Reading an antibody interface on a small helical mitochondrial protein

The surface this antibody covers is mostly helical, with a greasy strip of aliphatic side chains in the middle and charged or polar residues around it. Loops at the edges add a tyrosine, a proline and a lysine. It belongs to Cx9C motif-containing protein 4, mitochondrial, from the fungal group leotiomyceta. The binder is an antibody Fv, one heavy and one light variable domain. No laboratory measurements were used here: the structures and the effects on binding are all computational predictions, and whether any of these designs really binds is unknown.

Target sequence: MPLKNDIATEQPCHSKACAIQDCLAKNNYSEEKCRSQVDALYDCCNAFYEKNGDDATSVSCPKAHLLRLKMKQRSEERQA

Starting design, heavy and light chains: VH: EVQLVESGGGLIQPGGSLRLSCAASGFTLFNFEMSWVRQAPGKGLEWVSVIEEDGSTYYADSVKGRFTISRDNSKNTLYLQMSSLRAEDTAVYYCARIIFHLFDYWGQGTMVTVSS VL: DIQMTQSPFTLSASVGDRVTITCRASQSIYSYLNWYQQKPGKAPKLLIYAADRLDSGVPSRFSGSESGTDFTLTISSLQPEDFATYYCQQTYSSPRTFGQGTKVEIK

Folding the sequences together gives this model.
Amino acid sequence: MPLKNDIATEQPCHSKACAIQDCLAKNNYSEEKCRSQVDALYDCCNAFYEKNGDDATSVSCPKAHLLRLKMKQRSEERQA
Amino acid sequence: EVQLVESGGGLIQPGGSLRLSCAASGFTLFNFEMSWVRQAPGKGLEWVSVIEEDGSTYYADSVKGRFTISRDNSKNTLYLQMSSLRAEDTAVYYCARIIFHLFDYWGQGTMVTVSS
Amino acid sequence: DIQMTQSPFTLSASVGDRVTITCRASQSIYSYLNWYQQKPGKAPKLLIYAADRLDSGVPSRFSGSESGTDFTLTISSLQPEDFATYYCQQTYSSPRTFGQGTKVEIK
């Protein structure tokens, strides 16, 4: 299972963060063109925090409260 | 298109104060980490400060207590308030945007000269 | 704070030479390491991110590698436009420190 495997590694969600960086480099740093990769990281980070608590850390993930703000913003963009 | 334009540099005496501005266009500044990086003439790059999306700030030891990073959402502008300036603060100051650990856009820099 | 020790400080080379620049991190930074090229009077330009990934438009003669806390930038066949100063930067944690720089000069 991709999310479980990714959150249980030494560098939780690292593959998703790398995918974003690769996409940005290919697309002249246009986040709009990389939103699917961004959403995949956020889903991975959310699963990481659900399993480990908000006090856990991963370099690839925003802080838990910022993650939730970012996911809310993304959800609102998709509904608009 | 994304642009970062620094301003506010100049000549100042030691002990003086100066505020640098970095006007952002093409993106909403509050949605990104933003950083100041400086370079003394003929020297290497030195990371100075960062402000994260949640407003958390961090500083290099060399400037702690003297410099304050801030931003103004209504003007889409990043600031560096510098006080108690020293000769060793003489440098070109760049602002940079950070996205997923990438410093992807840099301004042209603004020169600060601290001299008696 | 994480210190980045870059070497050499200055490197003299001829067009066509293979050039290797190294950085050592004072602790694990995983692959959160960028390489930059800077020419006089210009802002730094990103060459490599994530230790070994080339930014778009960077020639394939540039490559990066990592082993533990040791990172290298290699230019396989130096070109005239490659005479510049190169910096590594760790982006693992704040302060996001730079190496001291390596000036690549024409021999």

Numbering runs sequentially along each chain. In the starting model, the third heavy-chain loop (CDR-H3) covers the greasy strip. Heavy Phe100 packs on target Ile20, Val38 and Leu41, while heavy Leu102 sits against Gln21, Leu24 and Tyr29. The second heavy loop is acidic and faces target lysines: heavy Glu52 and Asp54 form salt bridges with Lys63, and heavy Glu53 pairs with Lys70. On the light chain, Tyr32 reaches His14, Val59 and Ser60, Arg53 pairs with Asp22, and Asp55 hydrogen-bonds to Tyr29. Each variant below is compared with the best design so far, and its substitutions are kept only if it is predicted to bind better.

If heavy Phe100Leu is introduced, the predicted verdict for binding is impairment, and a large one. The substitution is set aside. Phe100 lies in CDR-H3, packed on target Ile20, Val38 and Leu41, with its backbone hydrogen-bonded to Gln21. With leucine there, the model no longer settles on a trustworthy arrangement of the two proteins, so there are no new contacts to read. A likely reason is that leucine is smaller and lacks the flat aromatic ring that covered this greasy patch.

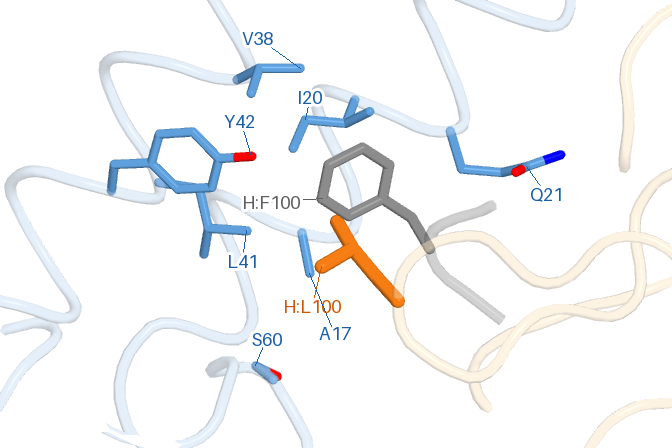
Heavy Phe100Leu, with the old side chain in gray, the new one in orange and target residues including Ile20, Val38 and Leu41 in blue. These views use one predicted model apiece and draw its polar contacts as dashes; the discussion ignores those that don't recur across predictions.

Next come heavy Arg97Leu and light Ser56Phe, introduced together: probably much looser than the best design so far, by prediction, so neither is kept. Both positions are marginal beforehand. Heavy Arg97, in CDR-H3, only brushes target Tyr29, and light Ser56, in CDR-L2, only brushes Ala25. The variant again gives no dependable pose. One substitution removes a positive charge and the other adds a bulky ring, but the pair was modelled only together, so the damage can't be assigned to either.

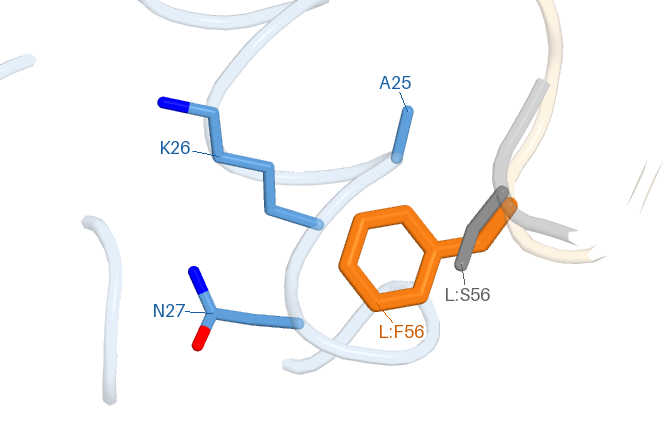
Light Ser56Phe laid onto the earlier design's pose, near target Ala25, Lys26 and Asn27.

With heavy His101Leu applied, binding to the target is presumably enhanced, and the substitution is carried forward. In the starting design, the side chain of His101 hydrogen-bonds to the backbone of target Val59. Leu101 gives that up and makes only slight contact with Gln21 and Val59. Nearby, heavy Tyr105 also loses its hydrogen bond to the backbone of Asn28. On paper this is a net loss of contacts, so they do not explain the predicted gain.

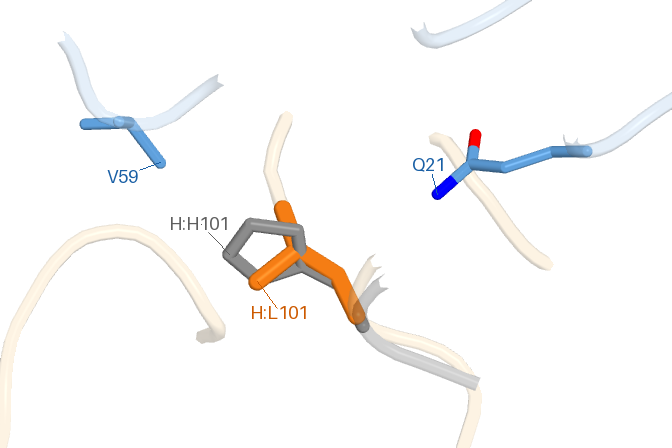
Heavy His101Leu beside target Gln21 and Val59.

The variant light Tyr32Trp behaves, in the prediction, as an improved binder and becomes the best design so far. Tyr32 sits in CDR-L1, where it packs on target His14 and Val59 and hydrogen-bonds to His14 and Ser60. Trp32 keeps the packing but exchanges those two hydrogen bonds for one to Gln11. Heavy Phe100 also picks up packing on Leu24, while light Arg53 loses its packing on Cys18. Tryptophan's larger aromatic surface may compensate for the lost hydrogen bonds.

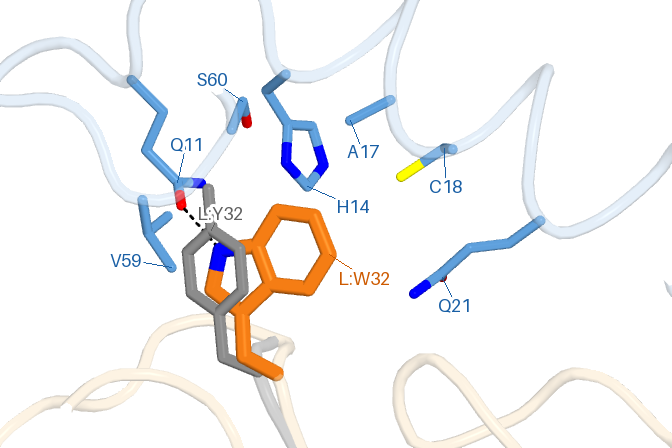
Light Tyr32Trp among target residues including Gln11, His14, Val59 and Ser60.

Once heavy Phe100Trp and heavy Asp104Pro are introduced together, the predicted interaction between binder and target strengthens, and both are carried forward. Trp100 retains everything Phe100 touched (Ile20, Leu24, Val38, Leu41 and the backbone hydrogen bond to Gln21), then adds packing on Tyr42 and a hydrogen bond to Glu31. Pro104 packs on Tyr29, just as Asp104 did. There are costs elsewhere: heavy Asn31 and Glu53 both lose their polar links to Lys70. The new contacts cluster around Trp100, which suggests that a bigger aromatic side chain fills this patch better, though the pair does not separate its effect from proline's.

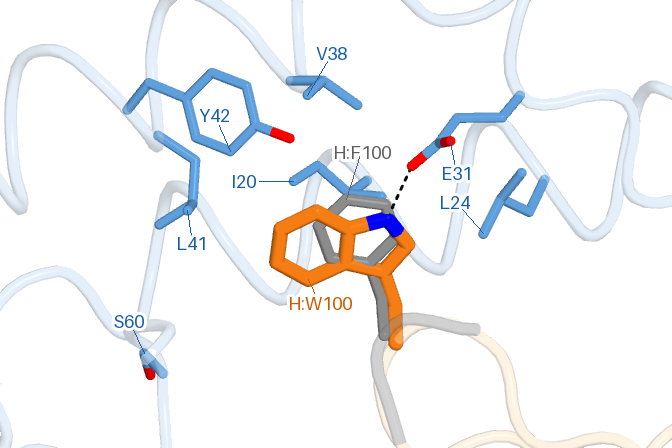
Heavy Phe100Trp against target residues including Ile20, Leu24, Glu31, Leu41 and Tyr42.

If heavy Leu101His and light Ser31Asp are introduced, the predicted verdict for binding is improvement, and both are kept. The first restores the histidine of the starting design, and with it the side-chain hydrogen bond to the backbone of target Val59, now with packing on Val59 as well. In CDR-L1, Ser31 had no steady contact in the best design so far, whereas Asp31 hydrogen-bonds to His14. An acidic side chain is a reasonable partner for a histidine, which can carry positive charge. Still, the two changes arrive together, and position 101 has now been predicted to gain from a change in each direction, against different surroundings.

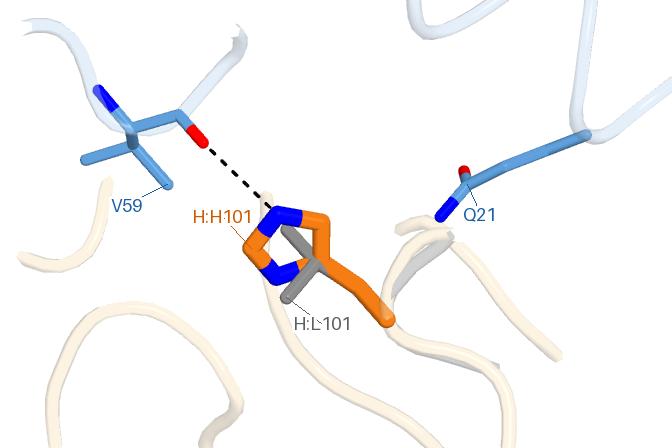
Heavy Leu101His beside target Gln21 and Val59.

Now heavy Leu102Ile with light Asp52Ser: probably indistinguishable from the best design so far, by prediction, so the design stays as it was. Heavy Ile102 packs on target Gln21 and Tyr29 just as Leu102 does, which fits two greasy side chains of equal size. Light position 52, in CDR-L2, has no steady target contact before or after. Heavy Arg97 gains a hydrogen bond to the backbone of Tyr29, with no predicted benefit overall.

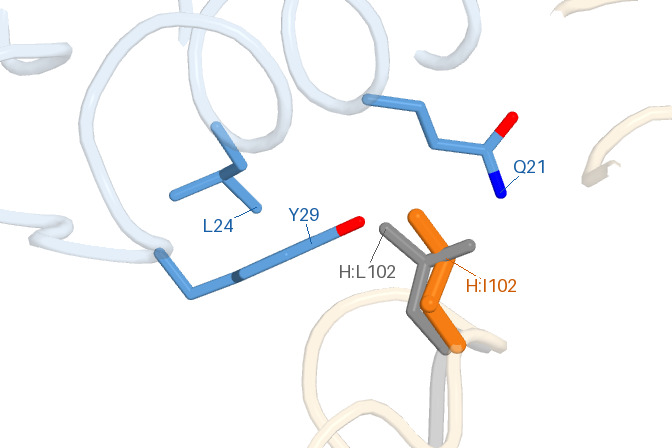
Heavy Leu102Ile near target Gln21, Leu24 and Tyr29.

With heavy Trp100Ile applied, binding to the target is presumably reduced, and the tryptophan stays. Ile100 keeps the backbone hydrogen bond to Gln21 and packs on Ala17, Ile20 and Gln21, but it loses Leu24, Val38, Leu41 and Tyr42, along with the hydrogen bond to Glu31. Heavy Glu53 regains its salt bridge to Lys70, which evidently does not make up the difference. As with leucine earlier, a small aliphatic side chain probably leaves too much of the greasy patch uncovered.

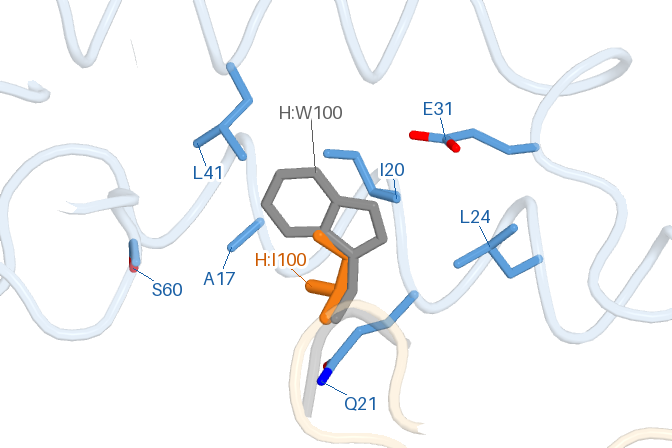
Heavy Trp100Ile against target residues including Ile20, Gln21, Leu24, Glu31 and Leu41.

The variant carrying heavy Leu102Gln and light Ser56Trp behaves, in the prediction, as a compromised binder, and is dropped. Gln102 still packs on target Gln21 and Tyr29, and Trp56 does no more than graze Ala25, as serine did. The listed contacts therefore do not account for the loss. Placing a polar side chain at a greasy contact may contribute, but the bulky tryptophan could equally be responsible.

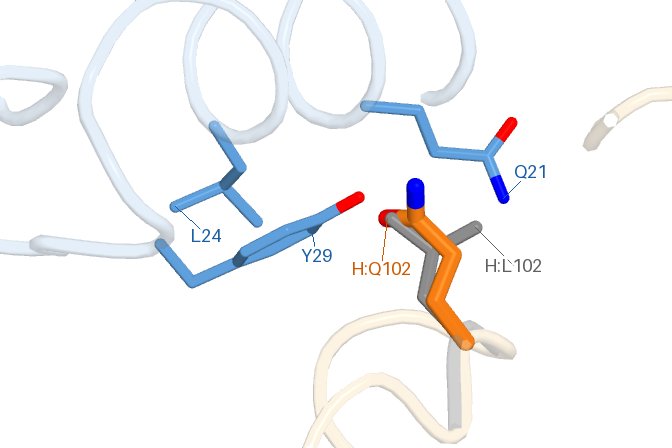
Heavy Leu102Gln near target Gln21, Leu24 and Tyr29.

Once heavy Asp54Glu and light Asp55Met are introduced, the predicted interaction between binder and target weakens, so neither is kept. Glu54 maintains the salt bridge with Lys63 that Asp54 made. Met55 packs on Ala25 and Tyr29 but cannot replace the aspartate's hydrogen bond to Tyr29. Elsewhere, heavy His101 stops packing on Val59 and heavy Tyr105 loses its hydrogen bond to the backbone of Asn28. The lost polar contact at light position 55 is a plausible contributor, but the pair leaves the blame shared.

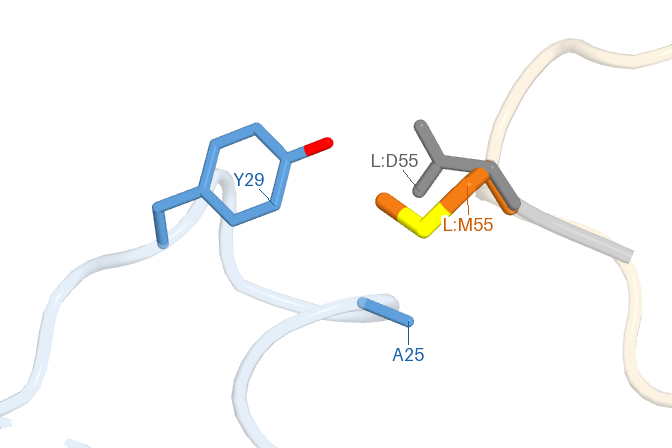
Light Asp55Met beside target Ala25 and Tyr29.

If heavy Phe103Trp is introduced, the predicted verdict for binding is no change, and the phenylalanine remains. This CDR-H3 residue has no steady contact with the target in either form. Small shifts occur around it: Trp100 adds packing on Pro62 and Leu102 on Leu24, while His101 loses its packing on Val59. These may simply offset one another.

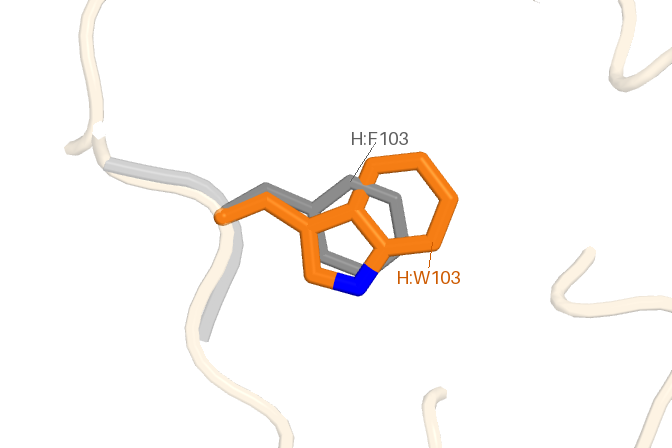
Heavy Phe103Trp, with no target residue close enough to be drawn.

Heavy Phe32Tyr comes next: probably indistinguishable from the best design so far, by prediction, and not carried forward. Phe32, in CDR-H1, does not touch the target steadily, and Tyr32 only skims Glu31. With so little contact gained, a flat result is unsurprising.

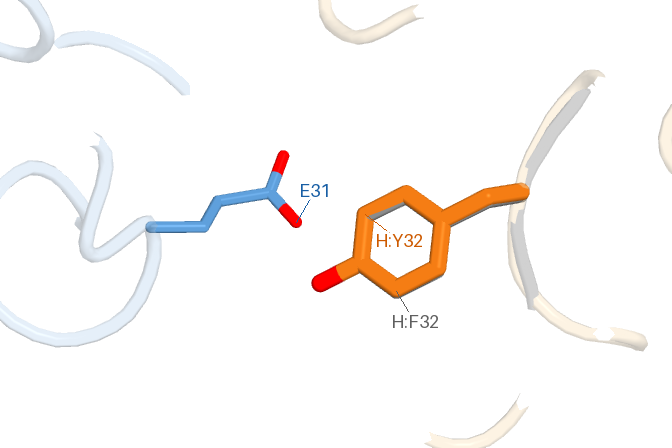
Heavy Phe32Tyr near target Glu31.

With heavy Ser56Asp applied, binding to the target is presumably maintained, and the serine stays. In CDR-H2, Ser56 hydrogen-bonds to target Lys63, and Asp56 turns that into a salt bridge. Opposite charges suit each other, but Lys63 already has heavy Glu52 and Asp54 as partners, so a third acid may add little.

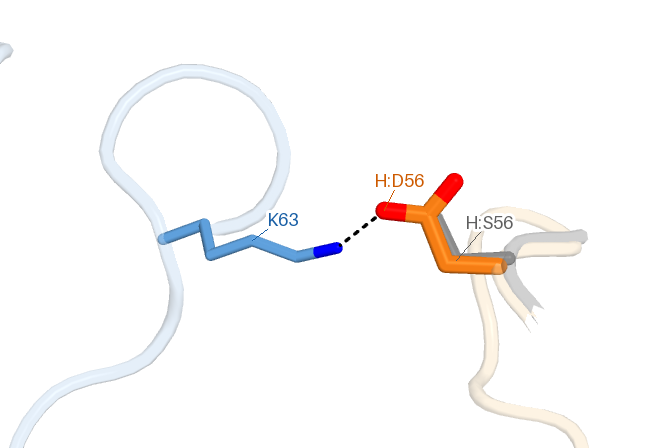
Heavy Ser56Asp facing target Lys63.

The variant combining heavy Ser56Asp with heavy Leu102Ile behaves, in the prediction, as a binder equivalent to the best design so far, which remains in place. Asp56 again forms its salt bridge with Lys63, and Ile102 again packs on Gln21 and Tyr29. Heavy Ile99 gains packing on Tyr29 as heavy Tyr105 loses it. Together the two substitutions show no sign of a hidden benefit.

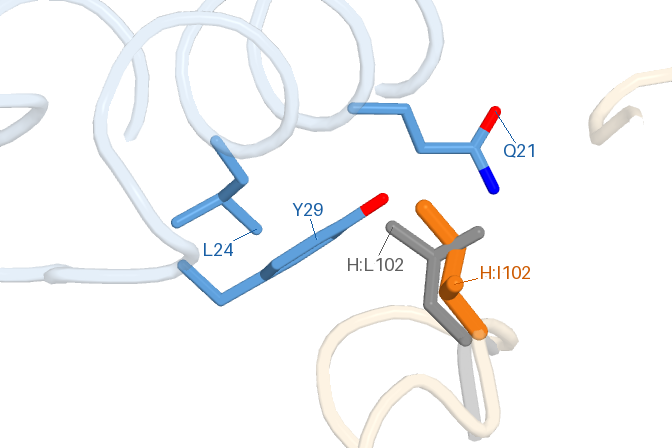
Heavy Leu102Ile, from the variant that also carries heavy Ser56Asp, near target Gln21, Leu24 and Tyr29.

Once heavy Leu102Ser is introduced, the predicted interaction between binder and target weakens greatly, and leucine is retained. Ser102 only grazes Gln21 and no longer packs on Tyr29. Around it, heavy Ile99 trades Leu24 for Tyr29, and Trp100 loses Tyr42. The light chain gains a little, with Tyr30 hydrogen-bonding to Glu10 and Asp31 packing on His14. Serine is probably too short and too polar to fill the space leucine occupied.

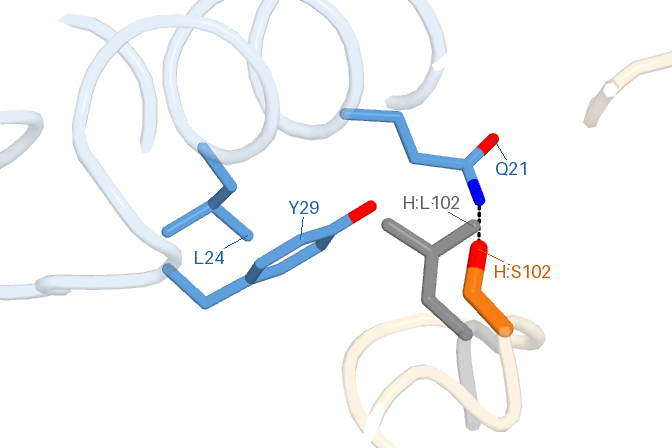
Heavy Leu102Ser near target Gln21, Leu24 and Tyr29.

If light Arg96Tyr is introduced, the predicted verdict for binding is no change, so the arginine stays. This CDR-L3 position has no steady target contact with either side chain. Light Tyr30 gains packing and a hydrogen bond at Glu10, while heavy His101 loses its packing on Val59.

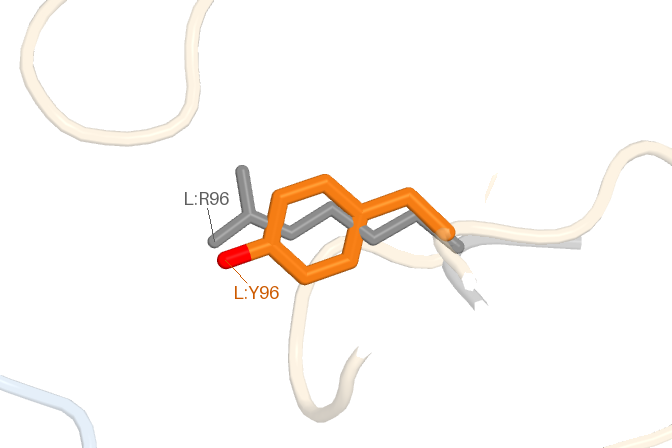
Light Arg96Tyr, with no target residue close enough to be drawn.

Heavy Leu102Ile, this time alone: probably indistinguishable from the best design so far, by prediction, and not adopted. Ile102 packs on the same Gln21 and Tyr29, and heavy Arg97 again gains a hydrogen bond to the backbone of Tyr29. The two greasy side chains look interchangeable here.

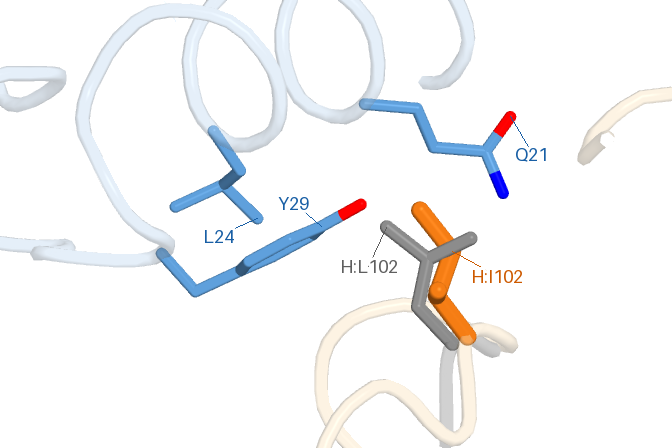
Heavy Leu102Ile as a single substitution, near target Gln21, Leu24 and Tyr29.

The overall best is therefore the design that emerged with heavy Leu101His and light Ser31Asp. It differs from the start by heavy Phe100Trp and Asp104Pro and light Ser31Asp and Tyr32Trp, with heavy position 101 back to histidine. It is predicted to bind far better than the starting design.

Final design, heavy and light chains: VH: EVQLVESGGGLIQPGGSLRLSCAASGFTLFNFEMSWVRQAPGKGLEWVSVIEEDGSTYYADSVKGRFTISRDNSKNTLYLQMSSLRAEDTAVYYCARIIWHLFPYWGQGTMVTVSS VL: DIQMTQSPFTLSASVGDRVTITCRASQSIYDWLNWYQQKPGKAPKLLIYAADRLDSGVPSRFSGSESGTDFTLTISSLQPEDFATYYCQQTYSSPRTFGQGTKVEIK

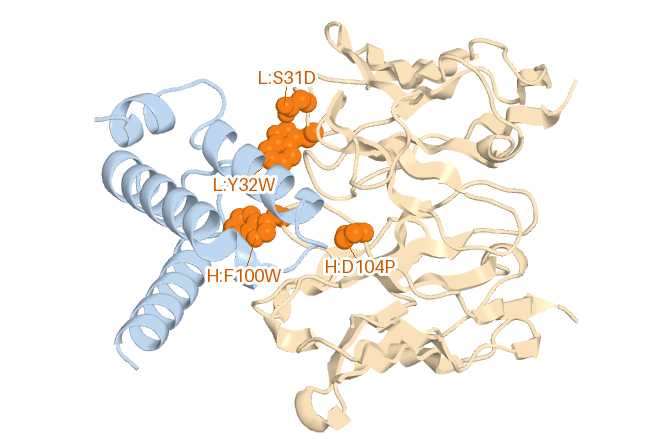
The whole final complex, with the target in pale blue, the binder in pale orange and the side chains that differ from the start as orange spheres.

What does this target want from a binder? The predictions favor a large aromatic side chain at heavy position 100, over the greasy patch of Ile20, Leu24, Val38 and Leu41. Leucine and isoleucine both fall short there, and tryptophan is the best supported choice, although it arrived alongside Asp104Pro. Heavy position 102 favors a branched aliphatic side chain against Gln21 and Tyr29: leucine and isoleucine serve equally, serine is strongly disfavored, and glutamine is doubtful. Light position 32 favors tryptophan over tyrosine, near His14 and Val59.

Around the edges, charge matters. Acidic residues in CDR-H2 suit Lys63, though adding one more at position 56 brings no predicted gain. Light Asp31 is a sensible partner for His14, and light Asp55 for Tyr29, but both were changed only in company, so that advice is tentative. Heavy position 101 remains open, since leucine and histidine each coincided with a gain. Large aromatics at light position 56 are best avoided for now, as both variants containing one were predicted to be worse, each with a second substitution. Positions without steady contact, such as heavy 103 and light 96, offered no predicted gain from the changes tried.